# Fitting an antibody to the arginine loop of gacY

An arginine projects from a loop of gacY, a Rho GTPase-activating protein from *Dictyostelium discoideum*. That loop and its neighboring helices formed the site for an antibody Fv. All structures and binding outcomes here were predicted computationally, and none was measured.

Target: APLEDVINRPDNPGEIPVLFEKGIAYLSRRGLQVEGLFRLSGANSQIKSLRQGFDQGEDVDLEDVEDVHTVAGLLKLYLRELPSPLFPFDLYSSFIEISKGEQTKPQKVESLKLLLSLLPPANKALSKHLFKFLGKVIENSSVNKMNSVNLSIVFAPNLLKDKEGNVMDAVADAQFVNQVVQLILDNINILF

Starting antibody: VH: QVQLVQSGAEVKKPGSSVKVSCKASGGTFSDYAMNWVRQAPGQGLEWIGQIIPIFGTANYNAKFQGRVTITVDKSTTTAYMELSSLRSEDTAVYFCARGPYYDFWSGSFDYWGQGTTVTVSS VL: DIQMTQSPSSLSASVGDRVTITCKASQDISSYVAWYQQKPGKAPKFLIYAASSLQSGVPDRFSGSGSGTDFTLTISSLQPEDFATYFCQQYDSYPYTFGQGTKLEIK

The predicted pose of the binder on its target:
């Protein structure tokens, strides 16, 4: 379902999907010191089952989930399966042009600030919650081993996609997609 | 055309090590993991571990933890598996196999190397 | 570790026969199953992923089905080149594990 539809459901009281609210809360308590958070794999069948529970409006209790990587995978799966990516299709080329450009890093950050201000309200709210949480993951990277480089690799393909891209074009752009997400991750306090 | 070409057969003594190579060609690097699977004579298949080249990190079957090291050289698109403290029960054909890597839905193996026979005998 | 149990361990059939091979997982793995064909002295060949999705280039006489714990590979009309050993594999969680194999022989 589109992100806007999810946040307007009666069973979704907050400004972000309840799946994300509960997932971030869980990972904030249990995940920040876990090696390979978001990189290592949880059981695919458990992740799918949890996703289906949230999709059906069930009151899913993540506290029963023992494997932290299952909850991390749930958040990634949600982002990947959005009908329109968190960073929408029509902004993809704008994000890539920032990465490709010859501007200085401070200039690129100013361009990113403007570009992020163009996100729809629901996308903006989810982005803020997600990246503020990822900032906490980075602060704990000495233990969890997930710095901005590692997180950009994991999250970039889940955050933005070329609507008309094919496999060969996706290979050509992959470094730029990773780089722009890394730049966002390196500047969370300025951008959010 | 994706191809995985492995190094040649090895005969080893117990207690020694073997390092098998697997050169990939004809595909892209960014979206796959390289796996190692072995098959003892007349036996089934056993997953040893994988490396995810974009991270440069390996995941191992606990059965082999401490004896196996999986690495990659991105510049030559070659993966390596080194197994130490060899025993006679390590006699097997060792295959490299790749599958797509993204969001941990990968784990099926679409292309396989030809296999490398490792014989451990005194 | 998730155990994958295939049956039968071997079977004899004639060209043109319909053949069914089963694979049972020790726990619910949804549809995270692949199937492979292996001929003597050769590497396994990828046939099916996600329990039922046919890999490009695989003849449509091969099909897969199942979800949860019970999975089936079917060959609708056996051809001479189909005599081989077949393996199922789960990829729900680490370590990835294989069934013991089913040897399909000429009757």
């Amino acid at each position: 379902a589109p992100l806007e539809d999810v946040i307007n459901r009666p069973d979704n009281p907050g400004e972000i999907p309840v799946l994300f609210e509960k997932g971030i809360a869980y990972l904030s308590r249990r995940g920040l010191q876990v090696e390979g958070l978001f990189r290592l794999s949880g059981a695919n069948s458990q992740i799918k089952s949890l996703r289906q529970g949230f999709d059906q409006g069930e009151d899913v209790d993540l506290e029963d989930v023992e494997d932290v990587h299952t909850v991390a995978g749930l958040l990634k799966l949600y982002l990947r399966e959005l009908p329109s990516p968190l960073f929408p299709f029509d902004l993809y080329s704008s994000f890539i042009e920032i990465s490709k450009g010859e501007q200085t890093k401070p200039q690129k950050v100013e361009s990113l600030k403007l570009l992020l201000s163009l996100l729809p309200p629901a996308n903006k709210a989810l982005s803020k919650h997600l990246f503020k949480f990822l900032g906490k993951v980075i602060e704990n990277s000495s233990v969890n081993k997930m710095n901005s480089v590692n997180l950009s690799i994991v999250f970039a393909p889940n955050l933005l996609k070329d609507k008309e891209g094919n496999v060969m074009d996706a290979v050509a752009d992959a470094q730029f997609v990773n780089q722009v997400v890394q730049l966002i991750l390196d500047n969370i306090n300025i951008l959010f | 055309q994706v191809q995985l070409v492995q190094s040649g057969a090895e005969v080893k003594k117990p207690g020694s090590s073997v390092k098998v190579s697997c050169k990939a060609s004809g595909g892209t690097f960014s979206d796959y993991a390289m796996n190692w699977v072995r098959q003892a004579p007349g036996q089934g298949l056993e997953w040893i571990g994988q490396i995810i080249p974009i991270f440069g990190t390996a995941n191992y079957n606990a059965k082999f933890q401490g004896r196996v090291t999986i690495t990659v050289d991105k510049s030559t698109t070659t993966a390596y598996m080194e197994l130490s403290s060899l025993r006679s029960e390590d006699t097997a054909v060792y295959f490299c196999a790749r599958g797509p890597y993204y969001d941990f839905w990968s784990g099926s193996f679409d292309y396989w190397g030809q296999g490398t026979t490792v014989t451990v005998s005194s | 570790d998730i155990q994958m149990t295939q049956s039968p361990s071997s079977l004899s059939a004639s060209v043109g026969d319909r053949v069914t091979i089963t694979c049972k997982a020790s726990q619910d793995i949804s549809s995270y199953v692949a199937w492979y064909q292996q001929k003597p002295g050769k590497a396994p060949k990828f046939l099916i992923y996600a329990a039922s999705s046919l890999q490009s280039g695989v003849p449509d006489r091969f099909s897969g089905s199942g979800s949860g714990t019970d999975f089936t590979l079917t060959i609708s009309s056996l051809q001479p080149e189909d005599f081989a050993t077949y393996f199922c594999q789960q990829y729900d969680s680490y370590p990835y594990t294989f069934g013991q194999g089913t040897k399909l022989e000429i009757k």

Numbering runs sequentially along each chain. Antibody residues are marked heavy or light, and each design modified the incumbent, the best design so far.

Initially, heavy Phe55 and Thr57 rested against target Arg39, heavy CDR-H3 met target Lys76 and Arg80, and the light chain held target Asn44 and Ser45.

## Design 1: heavy Tyr52 and Tyr108

Predicted affinity after changing heavy isoleucine 52 and serine 108 to tyrosine stood far below the incumbent's. Neither original residue had steadily touched the target, and the variant had no reliable pose, so contacts could not explain the drop.

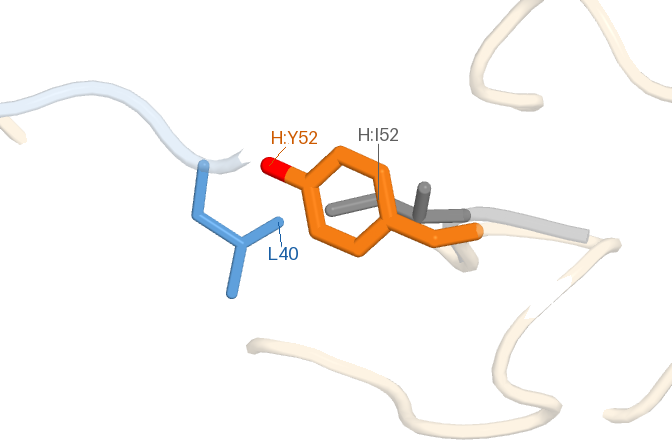
Heavy isoleucine 52 to tyrosine near target Leu40, with the old side chain overlaid in gray, the new in orange and the target in blue. Dashes in these pictures mark polar contacts in a single prediction; the text follows the consensus of the predictions, so the two can differ.

## Design 2: light Asn30 and His32

Changing light serine 30 to asparagine and tyrosine 32 to histidine sent predicted binding sharply downward. The serine had hydrogen-bonded to target Lys48, and the tyrosine had lain against target Asn44 and Ser45. The new pose was too uncertain to interpret.

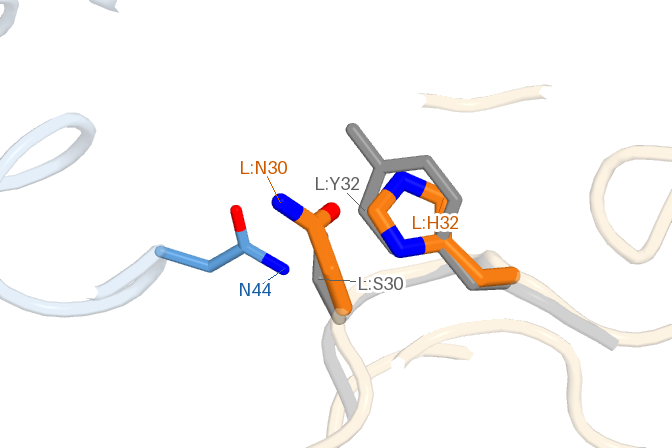
Light serine 30 to asparagine and tyrosine 32 to histidine, overlaid near target Asn44.

## Design 3: heavy His105 and Tyr108

Taken together, heavy tryptophan 105 to histidine and serine 108 to tyrosine appeared to favor predicted binding slightly, making a new incumbent. Neither position made steady contact before or after, although heavy Phe104 gained target Gly73. Tolerance of heavy Tyr108 here suggested that heavy Tyr52 had caused design 1's trouble.

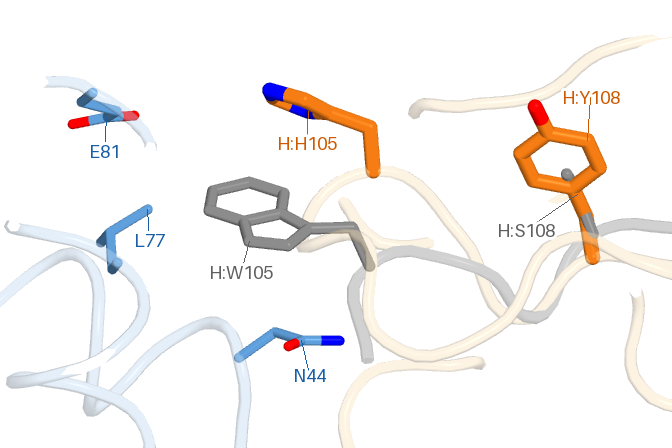
Heavy tryptophan 105 to histidine and serine 108 to tyrosine, with target Asn44, Leu77 and Glu81.

## Design 4: heavy Trp105 and light Trp94

With heavy histidine 105 to tryptophan and light tyrosine 94 to tryptophan, modelled affinity fell below the incumbent's. Heavy Trp105 reached target Lys76, Leu77 and Arg80, and light position 94 still touched target Ser41. However, the pose shifted and heavy Phe104 lost target Gly73 and Lys76, perhaps outweighing the new packing.

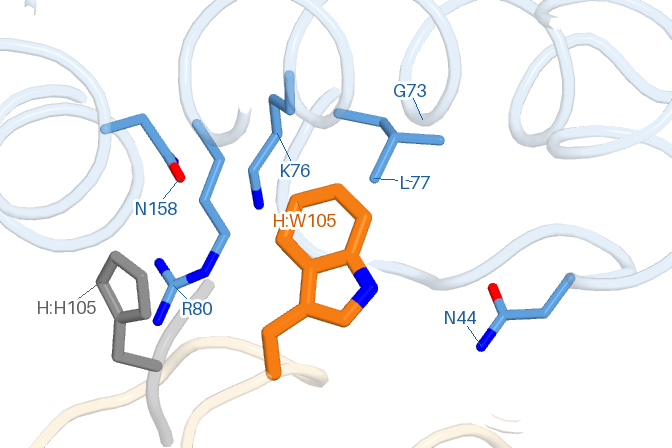
Heavy histidine 105 to tryptophan, overlaid near target Lys76, Leu77 and Arg80.

## Design 5: heavy Tyr59 and Trp105

Changing heavy asparagine 59 to tyrosine and histidine 105 to tryptophan moved predicted binding in no clear direction, so the incumbent stayed. The tyrosine pressed against target Leu40, which the asparagine had only grazed, and the tryptophan met target Asn44, Lys48 and Leu77. Meanwhile, light Asp92 lost its packing against target Ser45, possibly offsetting these gains.

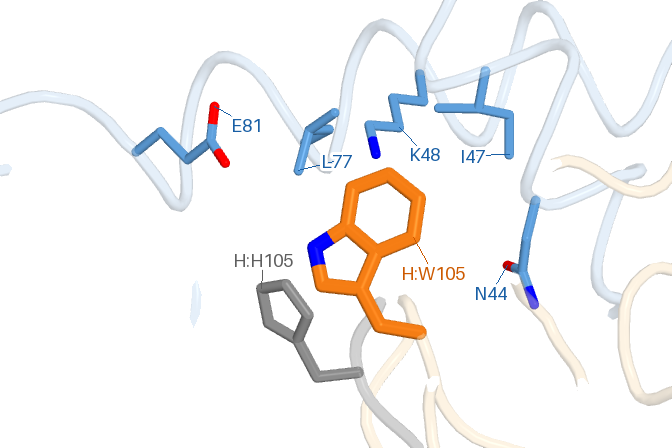
Heavy histidine 105 to tryptophan, with target Asn44, Lys48 and Leu77.

## Design 6: heavy Asp105

On its own, heavy histidine 105 to aspartate appeared to favor predicted binding, and it was carried forward. Where histidine had lacked a steady partner, aspartate formed a salt bridge with target Arg80. Heavy Asp103 switched from that arginine to target Lys76. Pairing both positive charges with carboxylates probably explained the gain.

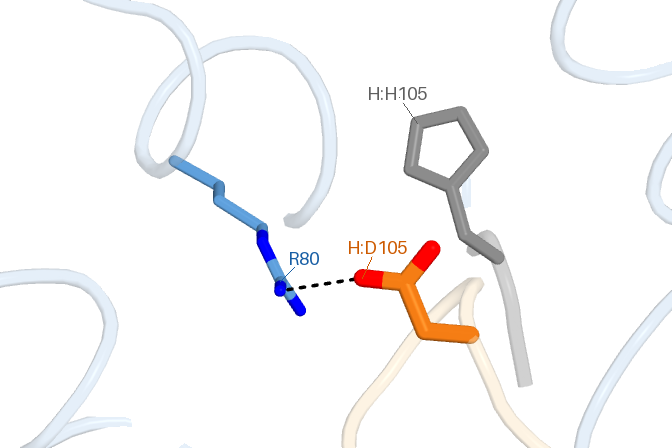
Heavy histidine 105 to aspartate, with target Arg80.

## Design 7: heavy Tyr104 and Trp105

Computed affinity after heavy phenylalanine 104 to tyrosine and aspartate 105 to tryptophan stood far below the incumbent's. The phenylalanine had nestled among target Ile47, Gly73, Lys76, Leu77 and Arg80; tyrosine kept only Ile47 and Leu77. Its hydroxyl may have suited this largely nonpolar niche poorly. The tryptophan also gave up the salt bridge without finding steady contact.

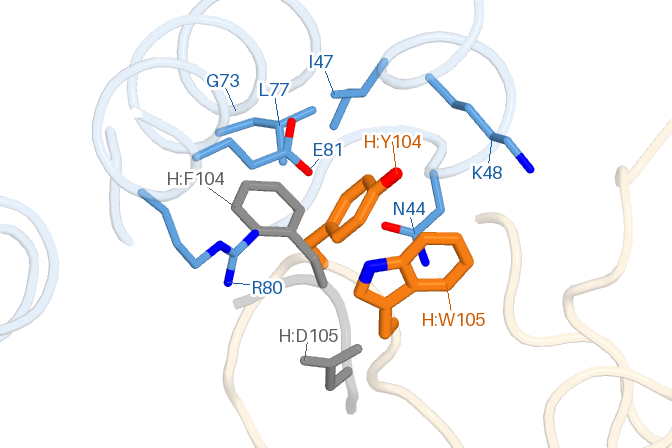
Heavy phenylalanine 104 to tyrosine and aspartate 105 to tryptophan, with target Ile47, Leu77 and Arg80.

## Design 8: heavy Trp104 and Gln105

For heavy phenylalanine 104 to tryptophan and aspartate 105 to glutamine, the predicted direction was downward. The larger ring touched only target Leu77 and Arg80, suggesting a poorer fit, while neutral glutamine merely brushed target Asn44 and Leu77. The salt bridges to target Lys76 and Arg80 disappeared.

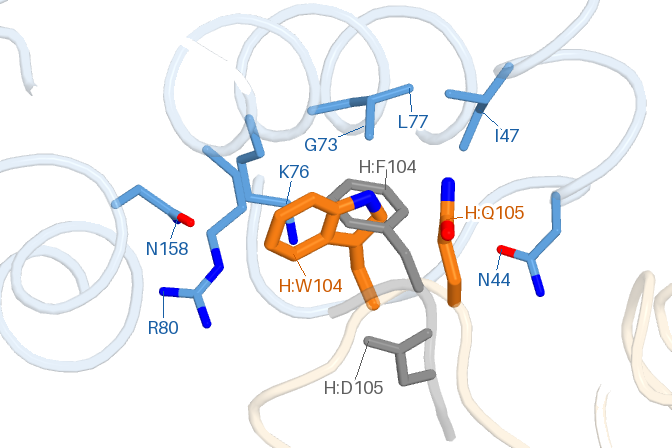
Heavy phenylalanine 104 to tryptophan and aspartate 105 to glutamine, with target Lys76, Leu77 and Arg80.

## Design 9: heavy Trp105 and Thr106

Together, heavy aspartate 105 to tryptophan and serine 106 to threonine appeared slightly favorable for modelled binding, and both were kept. Tryptophan traded the salt bridge for packing against target Asn44, Ile47, Lys48 and Leu77, while heavy Asp103 returned to target Arg80. Threonine made a backbone hydrogen bond with target Asn44, which serine had only skimmed. This pointed to heavy Tyr104 as design 7's likelier problem.

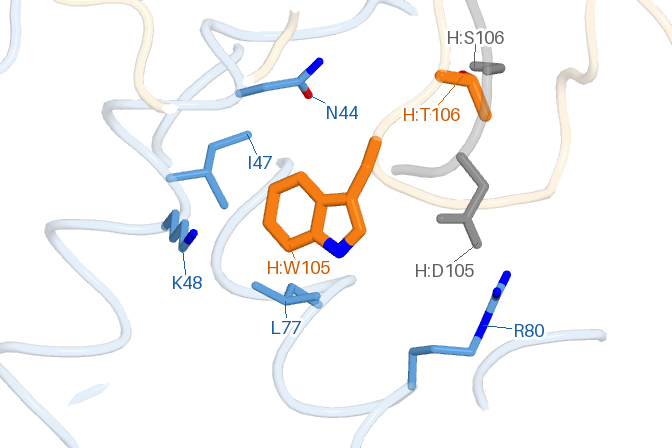
Heavy aspartate 105 to tryptophan and serine 106 to threonine, with target Asn44, Leu77 and Arg80.

## Design 10: heavy Ser106 and light Asp30

Expected affinity after heavy threonine 106 to serine and light serine 30 to aspartate stood about level with the incumbent's, and neither was kept. The aspartate added a salt bridge to target Lys48, but heavy position 106 lost its hydrogen bond and heavy Asp103 lost its bridge to target Arg80. These effects may have cancelled.

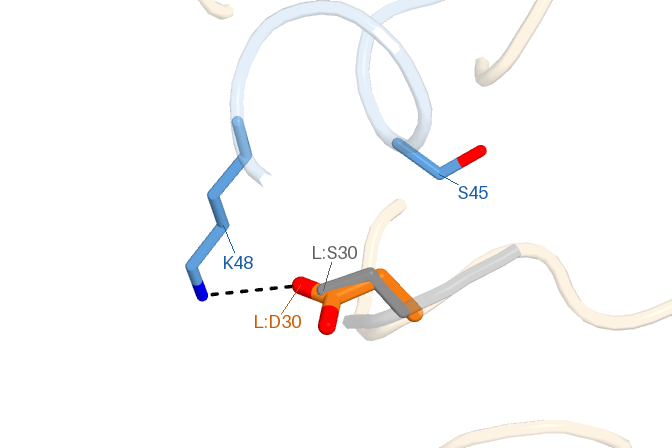
Light serine 30 to aspartate, with target Ser45 and Lys48.

## Design 11: heavy Glu50 and Ser106

Changing heavy glutamine 50 to glutamate and threonine 106 to serine moved predicted binding downward. Heavy position 50 had no steady target contact either way. The bonds to target Asn44 and Arg80 were lost as in design 10, now without compensation, though the added charge may also have hurt.

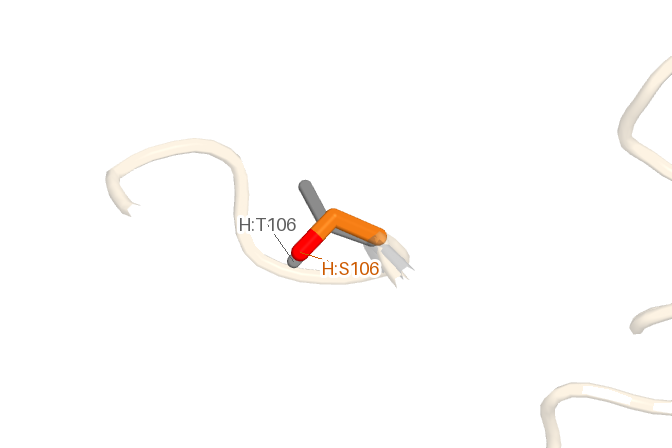
Heavy threonine 106 to serine, with no target residue close enough to draw.

## Design 12: heavy Glu105 and Ser106

As a pair, heavy tryptophan 105 to glutamate and threonine 106 to serine appeared to disfavor computed binding. The ring's broad packing and the backbone hydrogen bond gave way to glancing contact with target Asn44. Unlike the shorter aspartate of design 6, glutamate formed no bridge to target Arg80, so negative charge alone seemed insufficient.

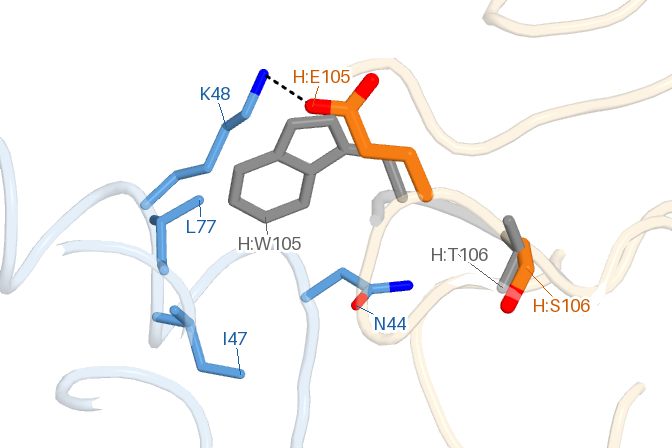
Heavy tryptophan 105 to glutamate and threonine 106 to serine, with target Asn44, Lys48 and Leu77.

## Design 13: heavy Tyr31 and Glu57, light Arg93

After heavy aspartate 31 to tyrosine, heavy threonine 57 to glutamate and light serine 93 to arginine, predicted affinity stood above the incumbent's. All three were carried forward.

The tyrosine hydrogen-bonded to target Asn178 from a previously unengaged position. The arginine kept contact with target Ala43 and added a hydrogen bond to target Ser45. The glutamate stayed against target Arg39 but lost threonine's hydrogen bond and sat near the like-charged target Glu35. No substitution could be credited separately.

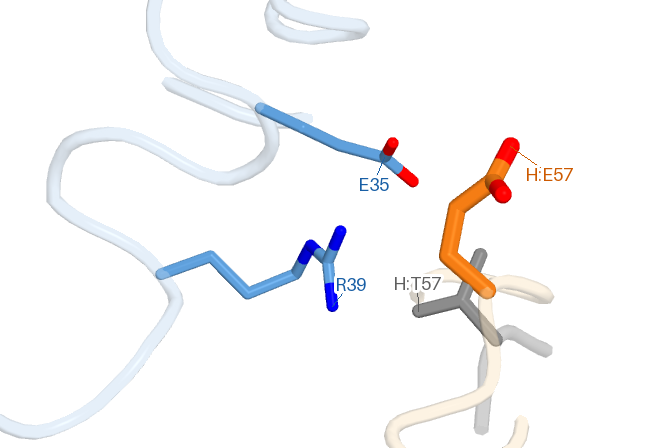
Heavy threonine 57 to glutamate, with target Glu35 and Arg39.

## Design 14: heavy Glu105 and Ser106, light Ser93

Changing heavy tryptophan 105 to glutamate, heavy threonine 106 to serine and light arginine 93 to serine turned predicted binding downward. Tryptophan's packing against target Asn44 and Leu77 vanished, as did arginine's hydrogen bond to target Ser45. Either loss could have mattered. Heavy Thr106 had already lacked steady contact in this incumbent.

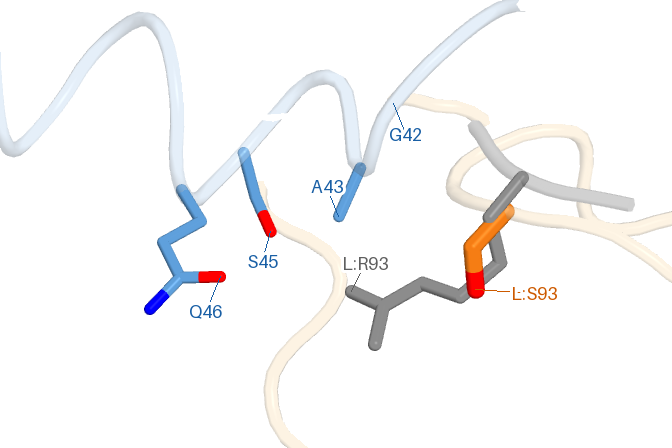
Light arginine 93 to serine, with target Ala43 and Ser45.

## What gacY wanted from a binder

Design 13 was the best overall, with a confidently modelled interface and predicted binding far better than the start's. Its net substitutions gave heavy Tyr31, Glu57, Thr106 and Tyr108, and light Arg93.

Final antibody: VH: QVQLVQSGAEVKKPGSSVKVSCKASGGTFSYYAMNWVRQAPGQGLEWIGQIIPIFGEANYNAKFQGRVTITVDKSTTTAYMELSSLRSEDTAVYFCARGPYYDFWTGYFDYWGQGTTVTVSS VL: DIQMTQSPSSLSASVGDRVTITCKASQDISSYVAWYQQKPGKAPKFLIYAASSLQSGVPDRFSGSGSGTDFTLTISSLQPEDFATYFCQQYDRYPYTFGQGTKLEIK

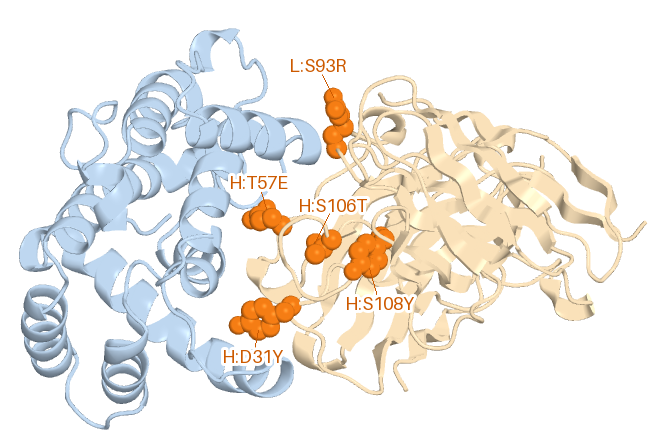
The whole final complex, with the target pale blue, the antibody pale orange and side chains differing from the start as orange spheres.

The predictions favored an interface with hydrophobic heavy Ile54 and Phe55 against target Ile153, the phenylalanine also covering target Arg39. Light Tyr32, Tyr91 and Asp92 held target Asn44 and Ser45 through packing and hydrogen bonds.

In heavy CDR-H3, they favored phenylalanine at 104 and an aspartate within reach of target Lys76 or Arg80. Heavy 105 suited either aspartate for a salt bridge or tryptophan for packing, the latter best alongside heavy Thr106. Long hydrogen-bonding side chains at heavy 31 and light 93 were favored as part of a group with heavy Glu57.

The predictions argued against larger rings at heavy 104, glutamate at heavy 50 or 105, tyrosine at heavy 52, tryptophan at light 94, and light Asn30 with His32. Each came with another substitution, so individual blame remained an inference.